The target is DNA polymerase III subunit beta from Azospirillaceae.

Target sequence: MNPEQAVSKLRAHEAELHRAGVAHLFLVGDSVPAERGGGVELFLDTHDPRFSLIELADIQDRVRAILGRQSDVVTRDSLHPRLRNRIEAEALCVF

Starting nanobody, numbered sequentially along the chain: QVKLQESGGGLVQPGESLTLSCAVSVRIGLIERLGWYRQAPGKQREMVASISYDGTLNYLDSVKGRFTVSRDNTKNTVKLQMNSLKPEDTAIYYCNAEVARLRSAQDYWGQGTQVTVSS

Here is the predicted structure of the unmutated complex.
Amino acid sequence: MNPEQAVSKLRAHEAELHRAGVAHLFLVGDSVPAERGGGVELFLDTHDPRFSLIELADIQDRVRAILGRQSDVVTRDSLHPRLRNRIEAEALCVF
Amino acid sequence: QVKLQESGGGLVQPGESLTLSCAVSVRIGLIERLGWYRQAPGKQREMVASISYDGTLNYLDSVKGRFTVSRDNTKNTVKLQMNSLKPEDTAIYYCNAEVARLRSAQDYWGQGTQVTVSS
């Protein structure tokens, strides 16, 4: 699976992910492994003031099911502060 | 997946030069630091030279003035020019990249290339 295929799969589930609390979803392009053993890395925005680690865990489970791969999903605010701007600049917008 | 592949090692005489090259499969914008480490038999791996994202250069004291690290962002490579080689420079040389990930930076390593300087 390449990054474009991962974006396409996630985009097909946009309505589901919106209902789970995702306002915007981004894929870190170089994180999609060519082999089964690696994880996919994503970050999201939410507009829900009640959004918590419970919702994040649910979204992570949904992303894993959609992609059929291990996935790590964080909020934008959780990105490493020193690395955030560069990660954002290299990200692929899913929706 | 981050992949690093070294080339350019070999057997040389003291005083000769070699250029090591490393091809990097990750977007340059995600790389915090690129560089070279070496490991001689029975010794711990040590940093030889590095280039940080902001262009900052670091060198092992014993190679300053003899080795030059450089990167070519258009070819996604890092190079180590090794001049005035000495027998104590004999080691396996490893390409290293520190790559930005969501929560932390992580180190990735090539398989290594042997440099042997005759004694």
């Amino acid at each position: 699976m390449n990054p474009e295929q991962a974006v396409s799969k996630l985009r097909a589930h946009e309505a589901e992910l919106h209902r789970a609390g995702v306002a915007h979803l981004f894929l870190v392009g170089d994180s999609v492994p060519a082999e089964r053993g690696g994880g996919v890395e994503l970050f999201l925005d939410t507009h829900d003031p009640r959004f918590s680690l419970i919702e994040l865990a649910d979204i992570q489970d949904r992303v894993r099911a959609i992609l059929g791969r291990q996935s790590d999903v964080v909020t934008r605010d959780s990105l490493h502060p020193r690395l955030r701007n560069r990660i954002e600049a290299e990200a692929l917008c899913v929706f | 997946q981050v992949k690093l592949q070294e080339s350019g090692g070999g057997l040389v005489q003291p005083g000769e030069s070699l250029t090591l090259s490393c091809a990097v499969s990750v977007r340059i914008g995600l790389i915090e630091r690129l560089g070279w480490y070496r490991q001689a038999p029975g010794k711990q791996r040590e940093m030889v030279a590095s280039i940080s994202y902001d262009g900052t250069l670091n060198y092992l004291d014993s190679v300053k003035g003899r080795f030059t690290v450089s990167r070519d962002n258009t070819k996604n490579t890092v190079k180590l020019q090794m001049n005035s080689l000495k027998p104590e420079d004999t080691a396996i040389y490893y390409c290293n990249a520190e790559v930005a990930r969501l929560r932390s930076a992580q180190d990735y390593w090539g398989q290594g290339t042997q440099v042997t300087v005759s004694s």

All structures here are predicted, and every statement about binding rests on computed scoring of their interfaces, not on measurement.

The mutant L102A, S104G scores about level with the starting nanobody, which remains the working design. In CDR3, Leu102 lies against the target's Glu41, Leu42, Asp72, Val74 and Leu79. Alanine gives up this packing, but keeps a main-chain hydrogen bond with target His80 and adds one from its backbone to Glu41. Gly104, like the serine before it, only grazes the target, while binder Leu30 gains contact with target Gly29. The new contacts may offset the lost packing, though the two swaps cannot be judged separately.

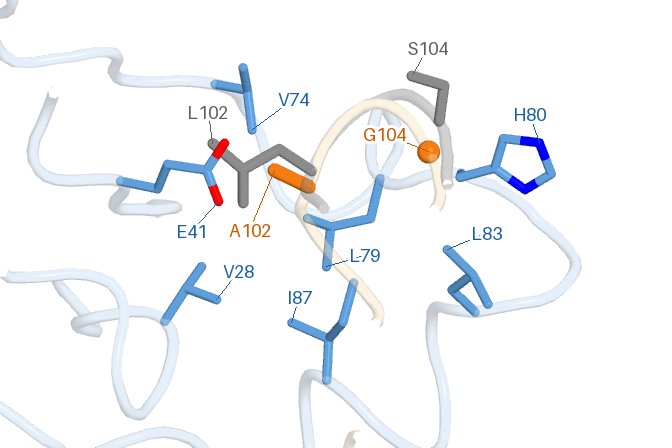
L102A and S104G near target Glu41, Val74, Leu79 and His80, with old side chains in gray, new ones in orange and target residues in blue. In every panel, a dashed line is a polar contact in that particular model; a bond that most other predictions lack is treated as absent in the text.

Pairing R101K with L102F gives a mutant that scores below the working design. Before the swaps, binder Arg101 forms a salt bridge with target Glu41, and Leu102 fits against the patch around target Val74 and Leu79. The mutant cannot be placed reliably, so its contacts are unknown. Since lysine preserves the charge, the bulky phenyl ring is the more plausible cause.

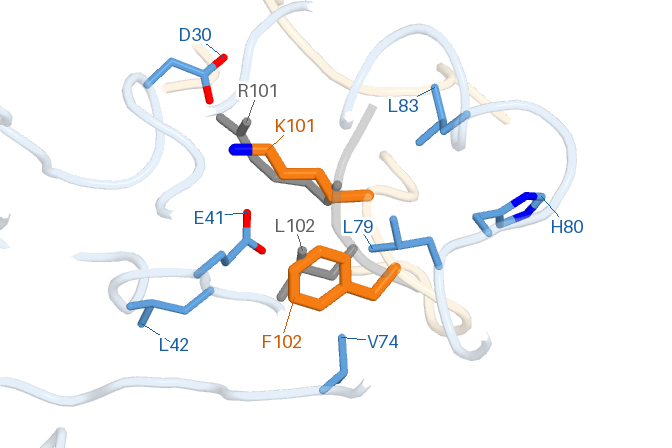
L102F and R101K beside target Glu41, Leu42, Val74 and Leu79.

V26F, in CDR1, underperforms in silico. Binder Val26 rests against target Asp30, and with phenylalanine in its place no dependable binding mode emerges. A large ring may crowd this contact or disturb the loop that carries the neighboring Arg27.

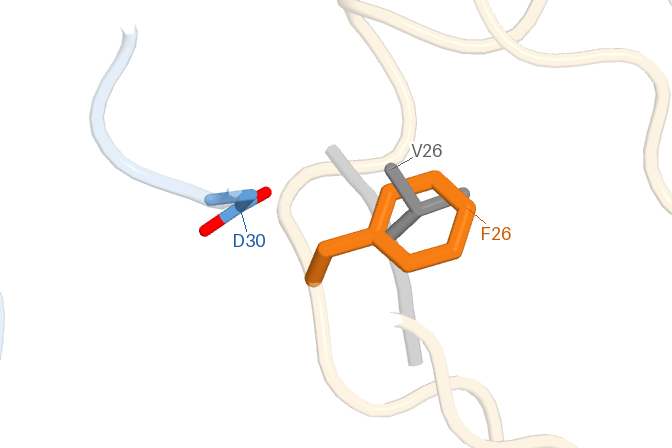
V26F next to target Asp30.

The combination R101K, S104G is expected to enhance affinity and becomes the working design. Lys101 keeps the packing and salt bridge that arginine makes with target Glu41, and Gly104 still only brushes target His80 and Leu83. The gain appears between them, where the backbone of binder Leu102 now hydrogen-bonds to Glu41. A smaller cationic group or a more flexible glycine could let CDR3 settle better, but neither swap is tested alone.

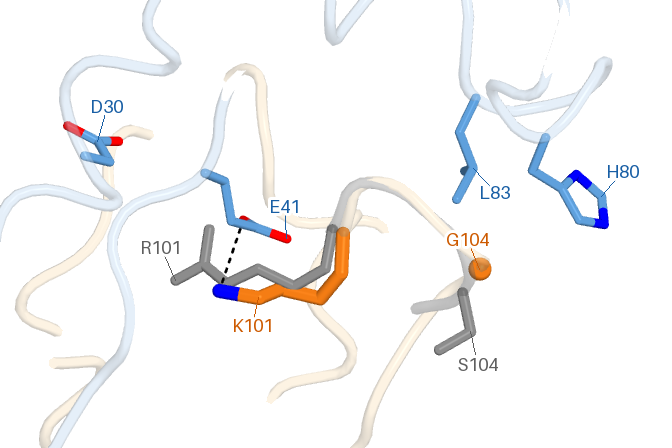
R101K and S104G with target Asp30, Glu41, His80 and Leu83.

With L102I, the mutant outperforms the working design in silico, and the swap is carried forward. Isoleucine retains the backbone bond to target Glu41 and the packing against Glu41, Asp72, Val74 and Leu79, although it no longer reaches Leu42. Nearby, binder Ala100 gains contact with target Ile87, and binder Arg103 now packs against its salt-bridge partner Asp72. Leucine and isoleucine are the same size, so the benefit probably comes from shape: branching closer to the backbone may seat the whole loop more snugly.

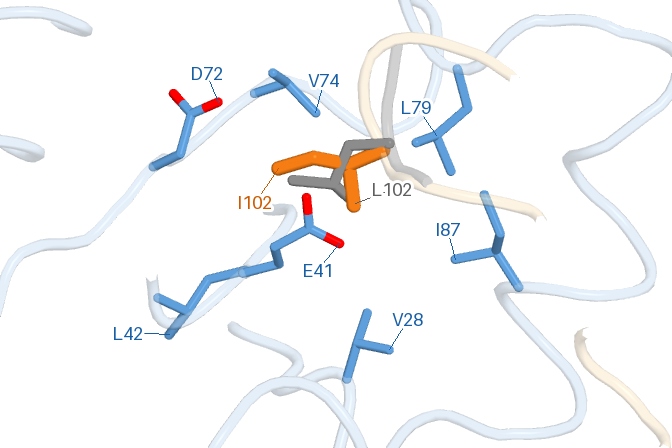
L102I among target Glu41, Leu42, Asp72, Val74 and Leu79.

The CDR3 mutant I102V, R103G, G104D scores far below the working design. It shortens the hydrophobic side chain at 102, removes the arginine that pairs with target Asp72 and leans on Val74, and adds an acid to a loop that faces acidic residues. No trustworthy complex is predicted. The shift toward negative charge is a likely contributor, though the loss belongs to the three swaps together.

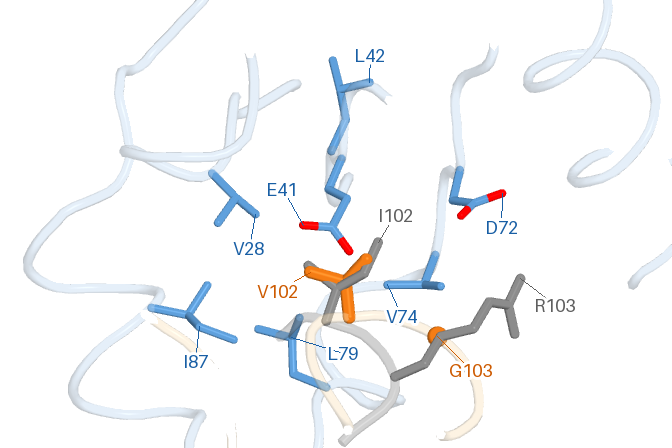
I102V and R103G facing target Glu41, Asp72, Val74 and Leu79.

Together, G29D, K101R and A105N are expected to reduce affinity sharply. In the working design, Gly29 of CDR1 sits at the fringe of target Arg86 and Glu90, Lys101 pairs with target Glu41, and Ala105 skims target Leu83. The mutant's position on the target is uncertain. Arginine at 101 can make the same salt bridge, as the starting nanobody shows, so repulsion between the new Asp29 and target Glu90 is a reasonable but unproven suspect.

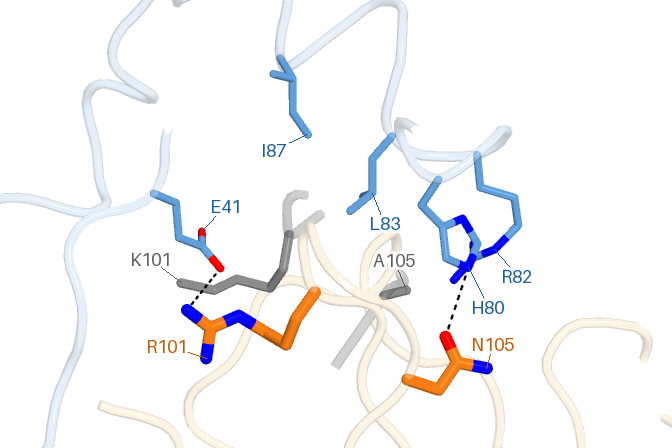
K101R and A105N near target Glu41, His80, Arg82 and Leu83.

A mutant carrying R27G, I28T and G104A underperforms by a wide margin in silico. Arg27 ties CDR1 to the target through a salt bridge and a backbone hydrogen bond with Asp30, and also lies along Glu90. Binder Ile28 has no consistent contact, and Gly104 has very little. The model finds no convincing arrangement after the swaps. Losing the arginine side chain is the most direct explanation, although the other changes could alter loop shape.

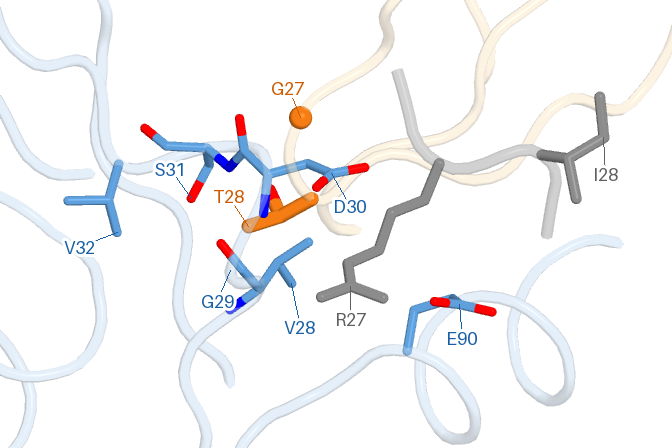
I28T and R27G, laid onto the working design's pose, near target Asp30, Ser31 and Glu90.

The single swap I102T scores far below the working design. Threonine keeps the backbone bond to target Glu41 and still touches Glu41, Val74 and Leu79. It even adds a side-chain hydrogen bond to Glu41 and a main-chain one with His80. However, packing against target Asp72 disappears, and CDR1 loosens: binder Val26 and Leu30 lose target Asp30, and Arg27 no longer lies against target Glu90. Threonine branches like isoleucine but is smaller and polar, which suggests that extra hydrogen bonds do not repay the cost of a hydroxyl on this partly hydrophobic patch.

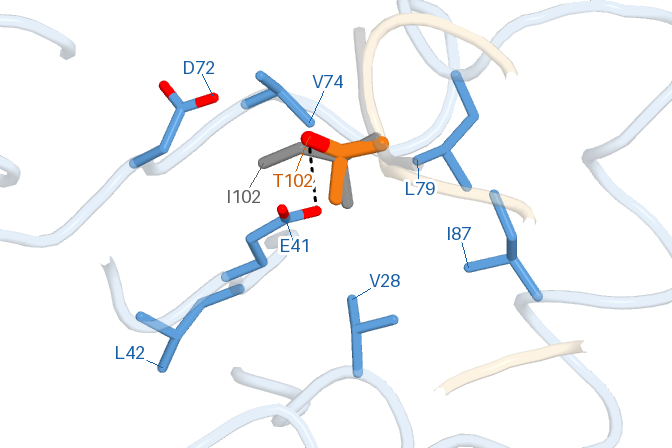
I102T among target Glu41, Asp72, Val74 and Leu79.

L30Y is expected to reduce affinity by a large margin. Leu30 of CDR1 nestles against the target's Asp30, Ile87 and Glu90, whereas the tyrosine mutant has no well-defined placement. The site probably lacks room for a long, rigid aromatic side chain.

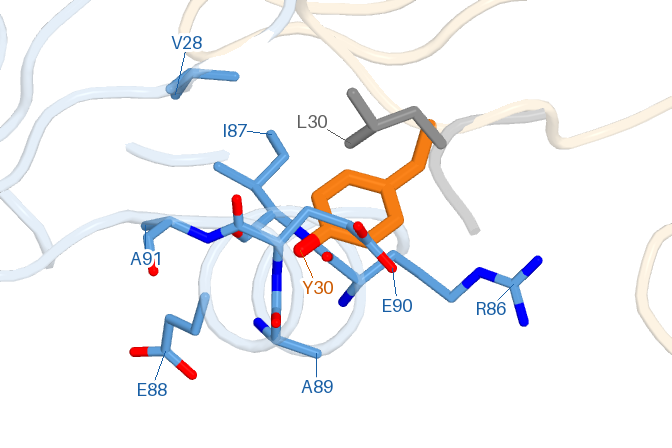
L30Y, superimposed on the working design's pose, beside target Val28, Arg86, Ile87 and Glu90.

G29S with A105V leaves predicted affinity essentially unchanged, and the working design stays as it is. Both positions start with only marginal contact. Ser29 now hydrogen-bonds to target Glu90 and Val105 packs against target Leu83, but binder Ala100 loses its contact with target Ile87. The gains and the loss may roughly cancel.

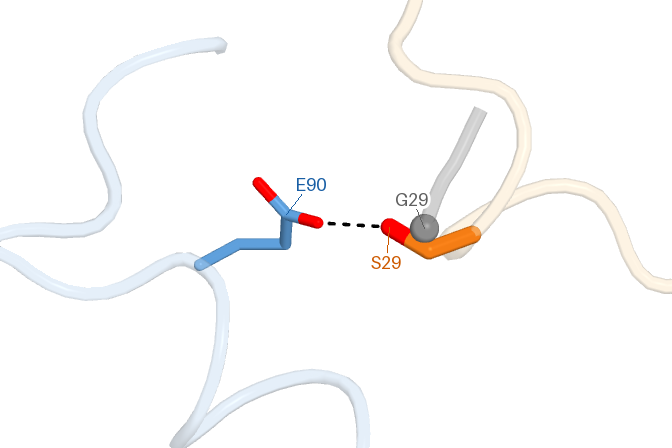
G29S next to target Glu90.

With I102S, the mutant scores far below the working design. Ile102 of CDR3 lies against target Glu41, Asp72, Val74 and Leu79 and hydrogen-bonds to Glu41 through its backbone, whereas the serine mutant is placed too uncertainly for its contacts to be read. Alanine at this position is tolerated alongside S104G in the starting nanobody, so small size alone may not explain the loss. As with threonine, a hydroxyl probably suits the nonpolar surface of target Val74 and Leu79 poorly.

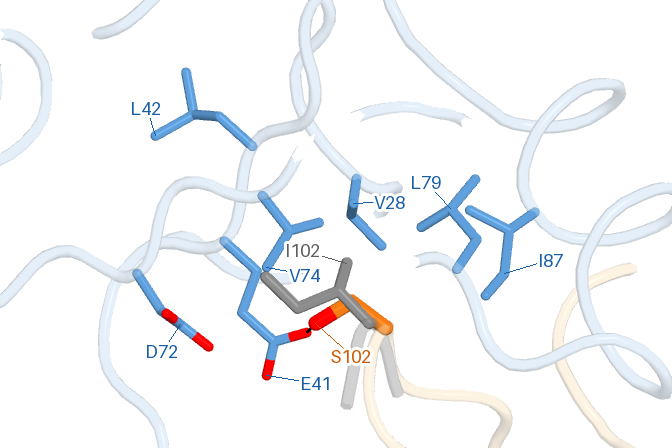
I102S among target Glu41, Asp72, Val74 and Leu79.

The mutant E32Y, G104R strongly underperforms in silico. Glu32 of CDR1 forms a salt bridge with target Arg86 and touches Leu83, which binder Gly104 also grazes. Tyrosine cannot supply that negative charge, and arginine at 104 brings bulk and positive charge toward a target helix that already carries Arg82 and Arg86. Either could be harmful, and without a reliable model of the mutant complex their effects remain unresolved.

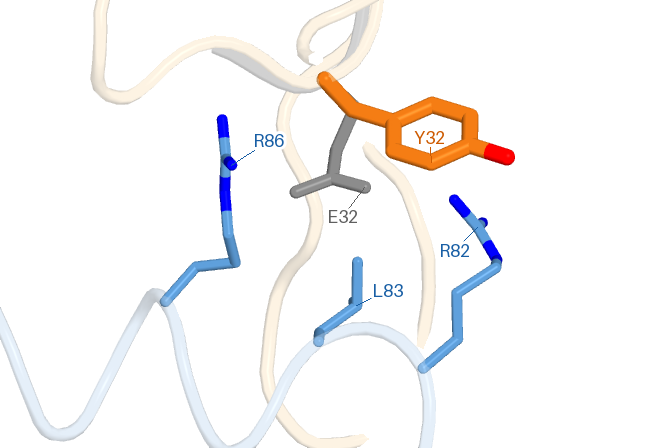
E32Y, laid onto the working design's pose, facing target Arg82, Leu83 and Arg86.

Combining L30I, Y53V and A105P yields a mutant that scores far below the working design. The swaps reach all three loops: Leu30 against target Asp30, Ile87 and Glu90, Tyr53 of CDR2 against target Arg86, and Ala105 at the edge of target Leu83. The new contacts cannot be assigned with confidence. Valine lacks the broad ring that tyrosine offers to an arginine, and proline restricts the CDR3 backbone, so several causes are plausible.

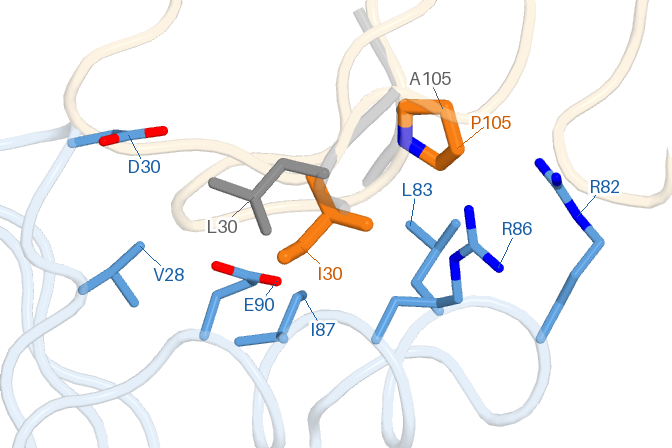
L30I and A105P, superimposed on the working design's pose, near target Asp30, Leu83, Ile87 and Glu90.

The swaps L30A, Y53L and G104S are expected to reduce affinity greatly. Alanine removes most of the side chain that meets target Ile87 and Glu90, leucine replaces the ring beside target Arg86, and serine restores the starting residue at a position with little contact. No clear binding geometry is predicted. The result is consistent with a need for the packing of binder Leu30 and Tyr53 along this helix, without showing which matters more.

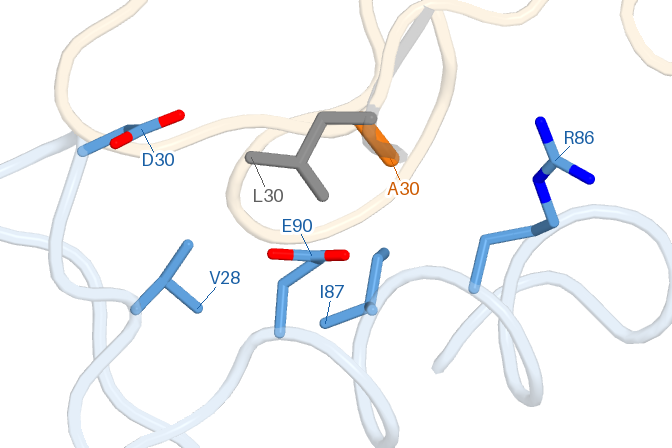
L30A, overlaid on the working design's pose, near target Asp30, Arg86, Ile87 and Glu90.

The mutant G29S, A100V, A105V scores above the working design and replaces it. Where glycine has little contact, Ser29 hydrogen-bonds to target Glu90 and, through its backbone, to Arg86. Val100 meets target Leu83 and Ile87, as alanine does, while Val105 only skims Leu83. Binder Val26 and Glu32 lose their packing against target Asp30 and Leu83, respectively. Because G29S and A105V together make no clear difference without it, A100V accounts for the improvement in this background, probably by covering the two hydrophobic target residues more fully.

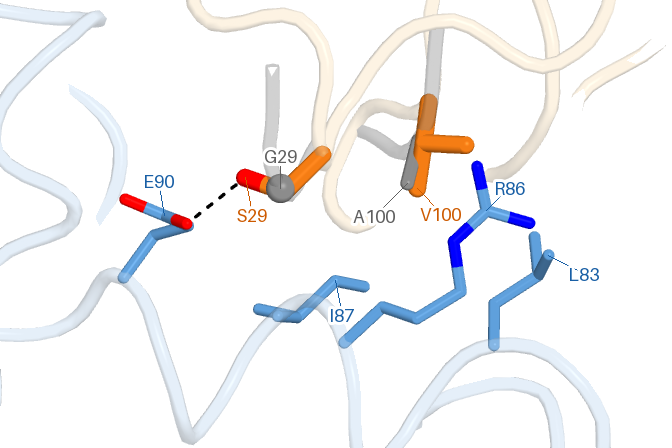
A100V and G29S along target Leu83, Arg86, Ile87 and Glu90.

V100A, K101R and I102L restore three starting residues in CDR3, and the mutant underperforms heavily in silico. Ala100 keeps target Leu83 but loses Ile87, and binder Arg103 comes away from target Val74. Arg101 still pairs with target Glu41, while Leu102 regains target Leu42 but lacks the backbone bond to Glu41. Added packing of binder Val26 on target Asp30 and of Val105 on target Leu83 does not compensate. Even conservative swaps, taken together, appear able to spoil the fit of this loop.

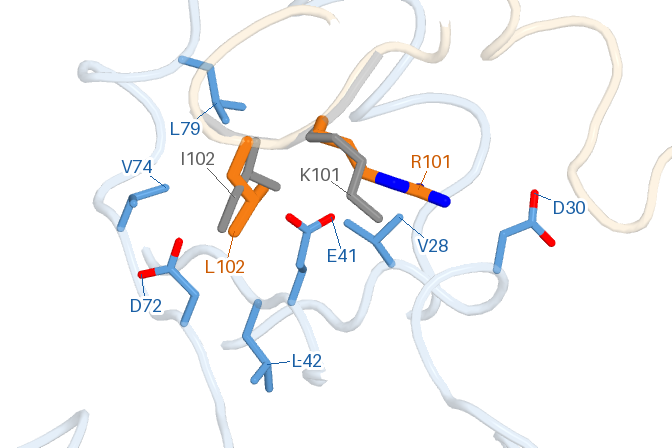
I102L and K101R beside target Glu41, Leu42, Asp72 and Val74.

With K101D, I102R and R103Y, the mutant scores far below the working design. These swaps remove the positive partners of target Glu41 and Asp72, place an acid where lysine meets Glu41, and put a charge where isoleucine covers target Val74 and Leu79. The prediction settles on no credible complex. Each change runs against the local chemistry, although their separate costs are unknown.

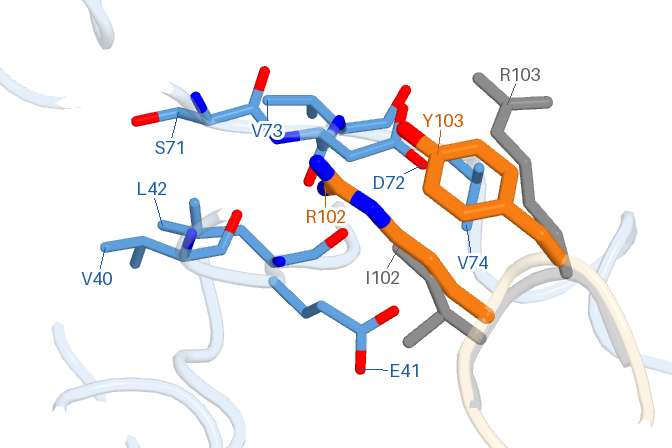
I102R and R103Y, laid onto the working design's pose, near target Glu41, Asp72, Val73 and Val74.

In CDR1, the set R27Q, S29P, L30I is expected to reduce affinity substantially. Arg27 forms salt bridges with target Asp30 and Glu90, whereas neutral Gln27 scarcely reaches Asp30. Pro29 loses the serine's hydrogen bonds to target Arg86 and Glu90 and makes no lasting contact. Ile30 keeps target Glu90 and exchanges Asp30 for Arg86 and Ile87. The lost polar contacts probably outweigh this rearranged packing.

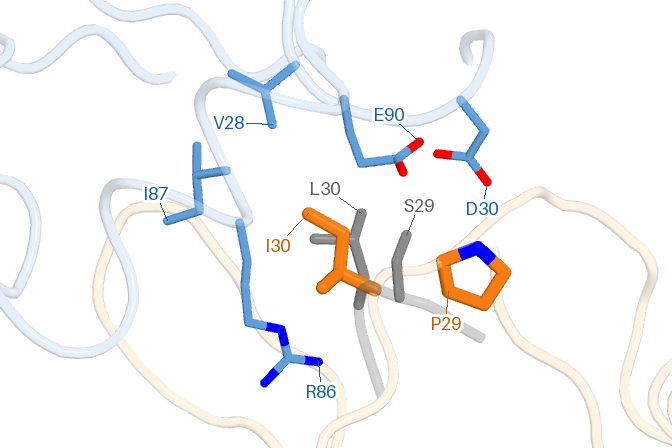
L30I and S29P with target Asp30, Arg86, Ile87 and Glu90.

The best design overall carries G29S, A100V, R101K, L102I, S104G and A105V. It scores far above the starting nanobody, and its interface is predicted with moderate confidence.

Final sequence: QVKLQESGGGLVQPGESLTLSCAVSVRISLIERLGWYRQAPGKQREMVASISYDGTLNYLDSVKGRFTVSRDNTKNTVKLQMNSLKPEDTAIYYCNAEVVKIRGVQDYWGQGTQVTVSS

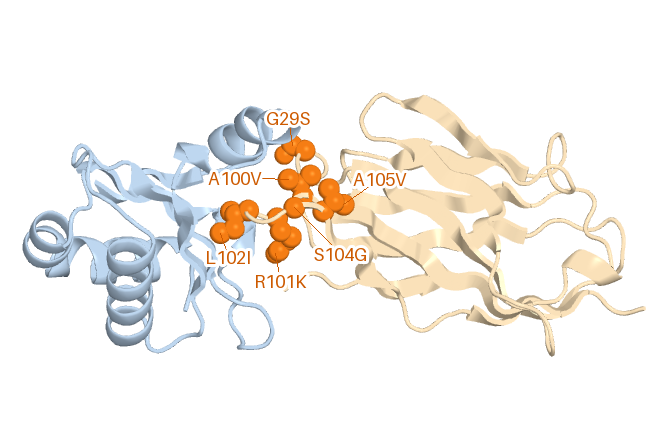
The whole final complex, with the target in pale blue, the binder in pale orange and the side chains that differ from the start as orange spheres.

Against this target, the predictions favor a CDR3 that alternates compact hydrophobic and positive side chains. Valine at 100 covers target Leu83 and Ile87, lysine at 101 pairs with Glu41, isoleucine at 102 lies on Val74 and Leu79, and arginine at 103 pairs with Asp72. Gly104 and Val105 make little contact, and their individual value is not established.

In CDR1, the favored pattern is a positive residue at 27 for target Asp30 and Glu90, leucine at 30 against the same pair, and an acid at 32 for target Arg82 and Arg86. Binder Ser29 adds hydrogen bonds without a demonstrated benefit of its own, and Tyr53 of CDR2 supplies a ring beside target Arg86. Support for positions 27, 32, 53, 101 and 103 comes from modelled contacts and combined swaps, so it is less direct.

Single swaps argue against aromatic side chains at binder positions 26 and 30 and against small polar ones at 102, and combined swaps argue against removing or reversing the paired charges. The predicted gains come from modest changes in side-chain shape that keep those charge pairs intact.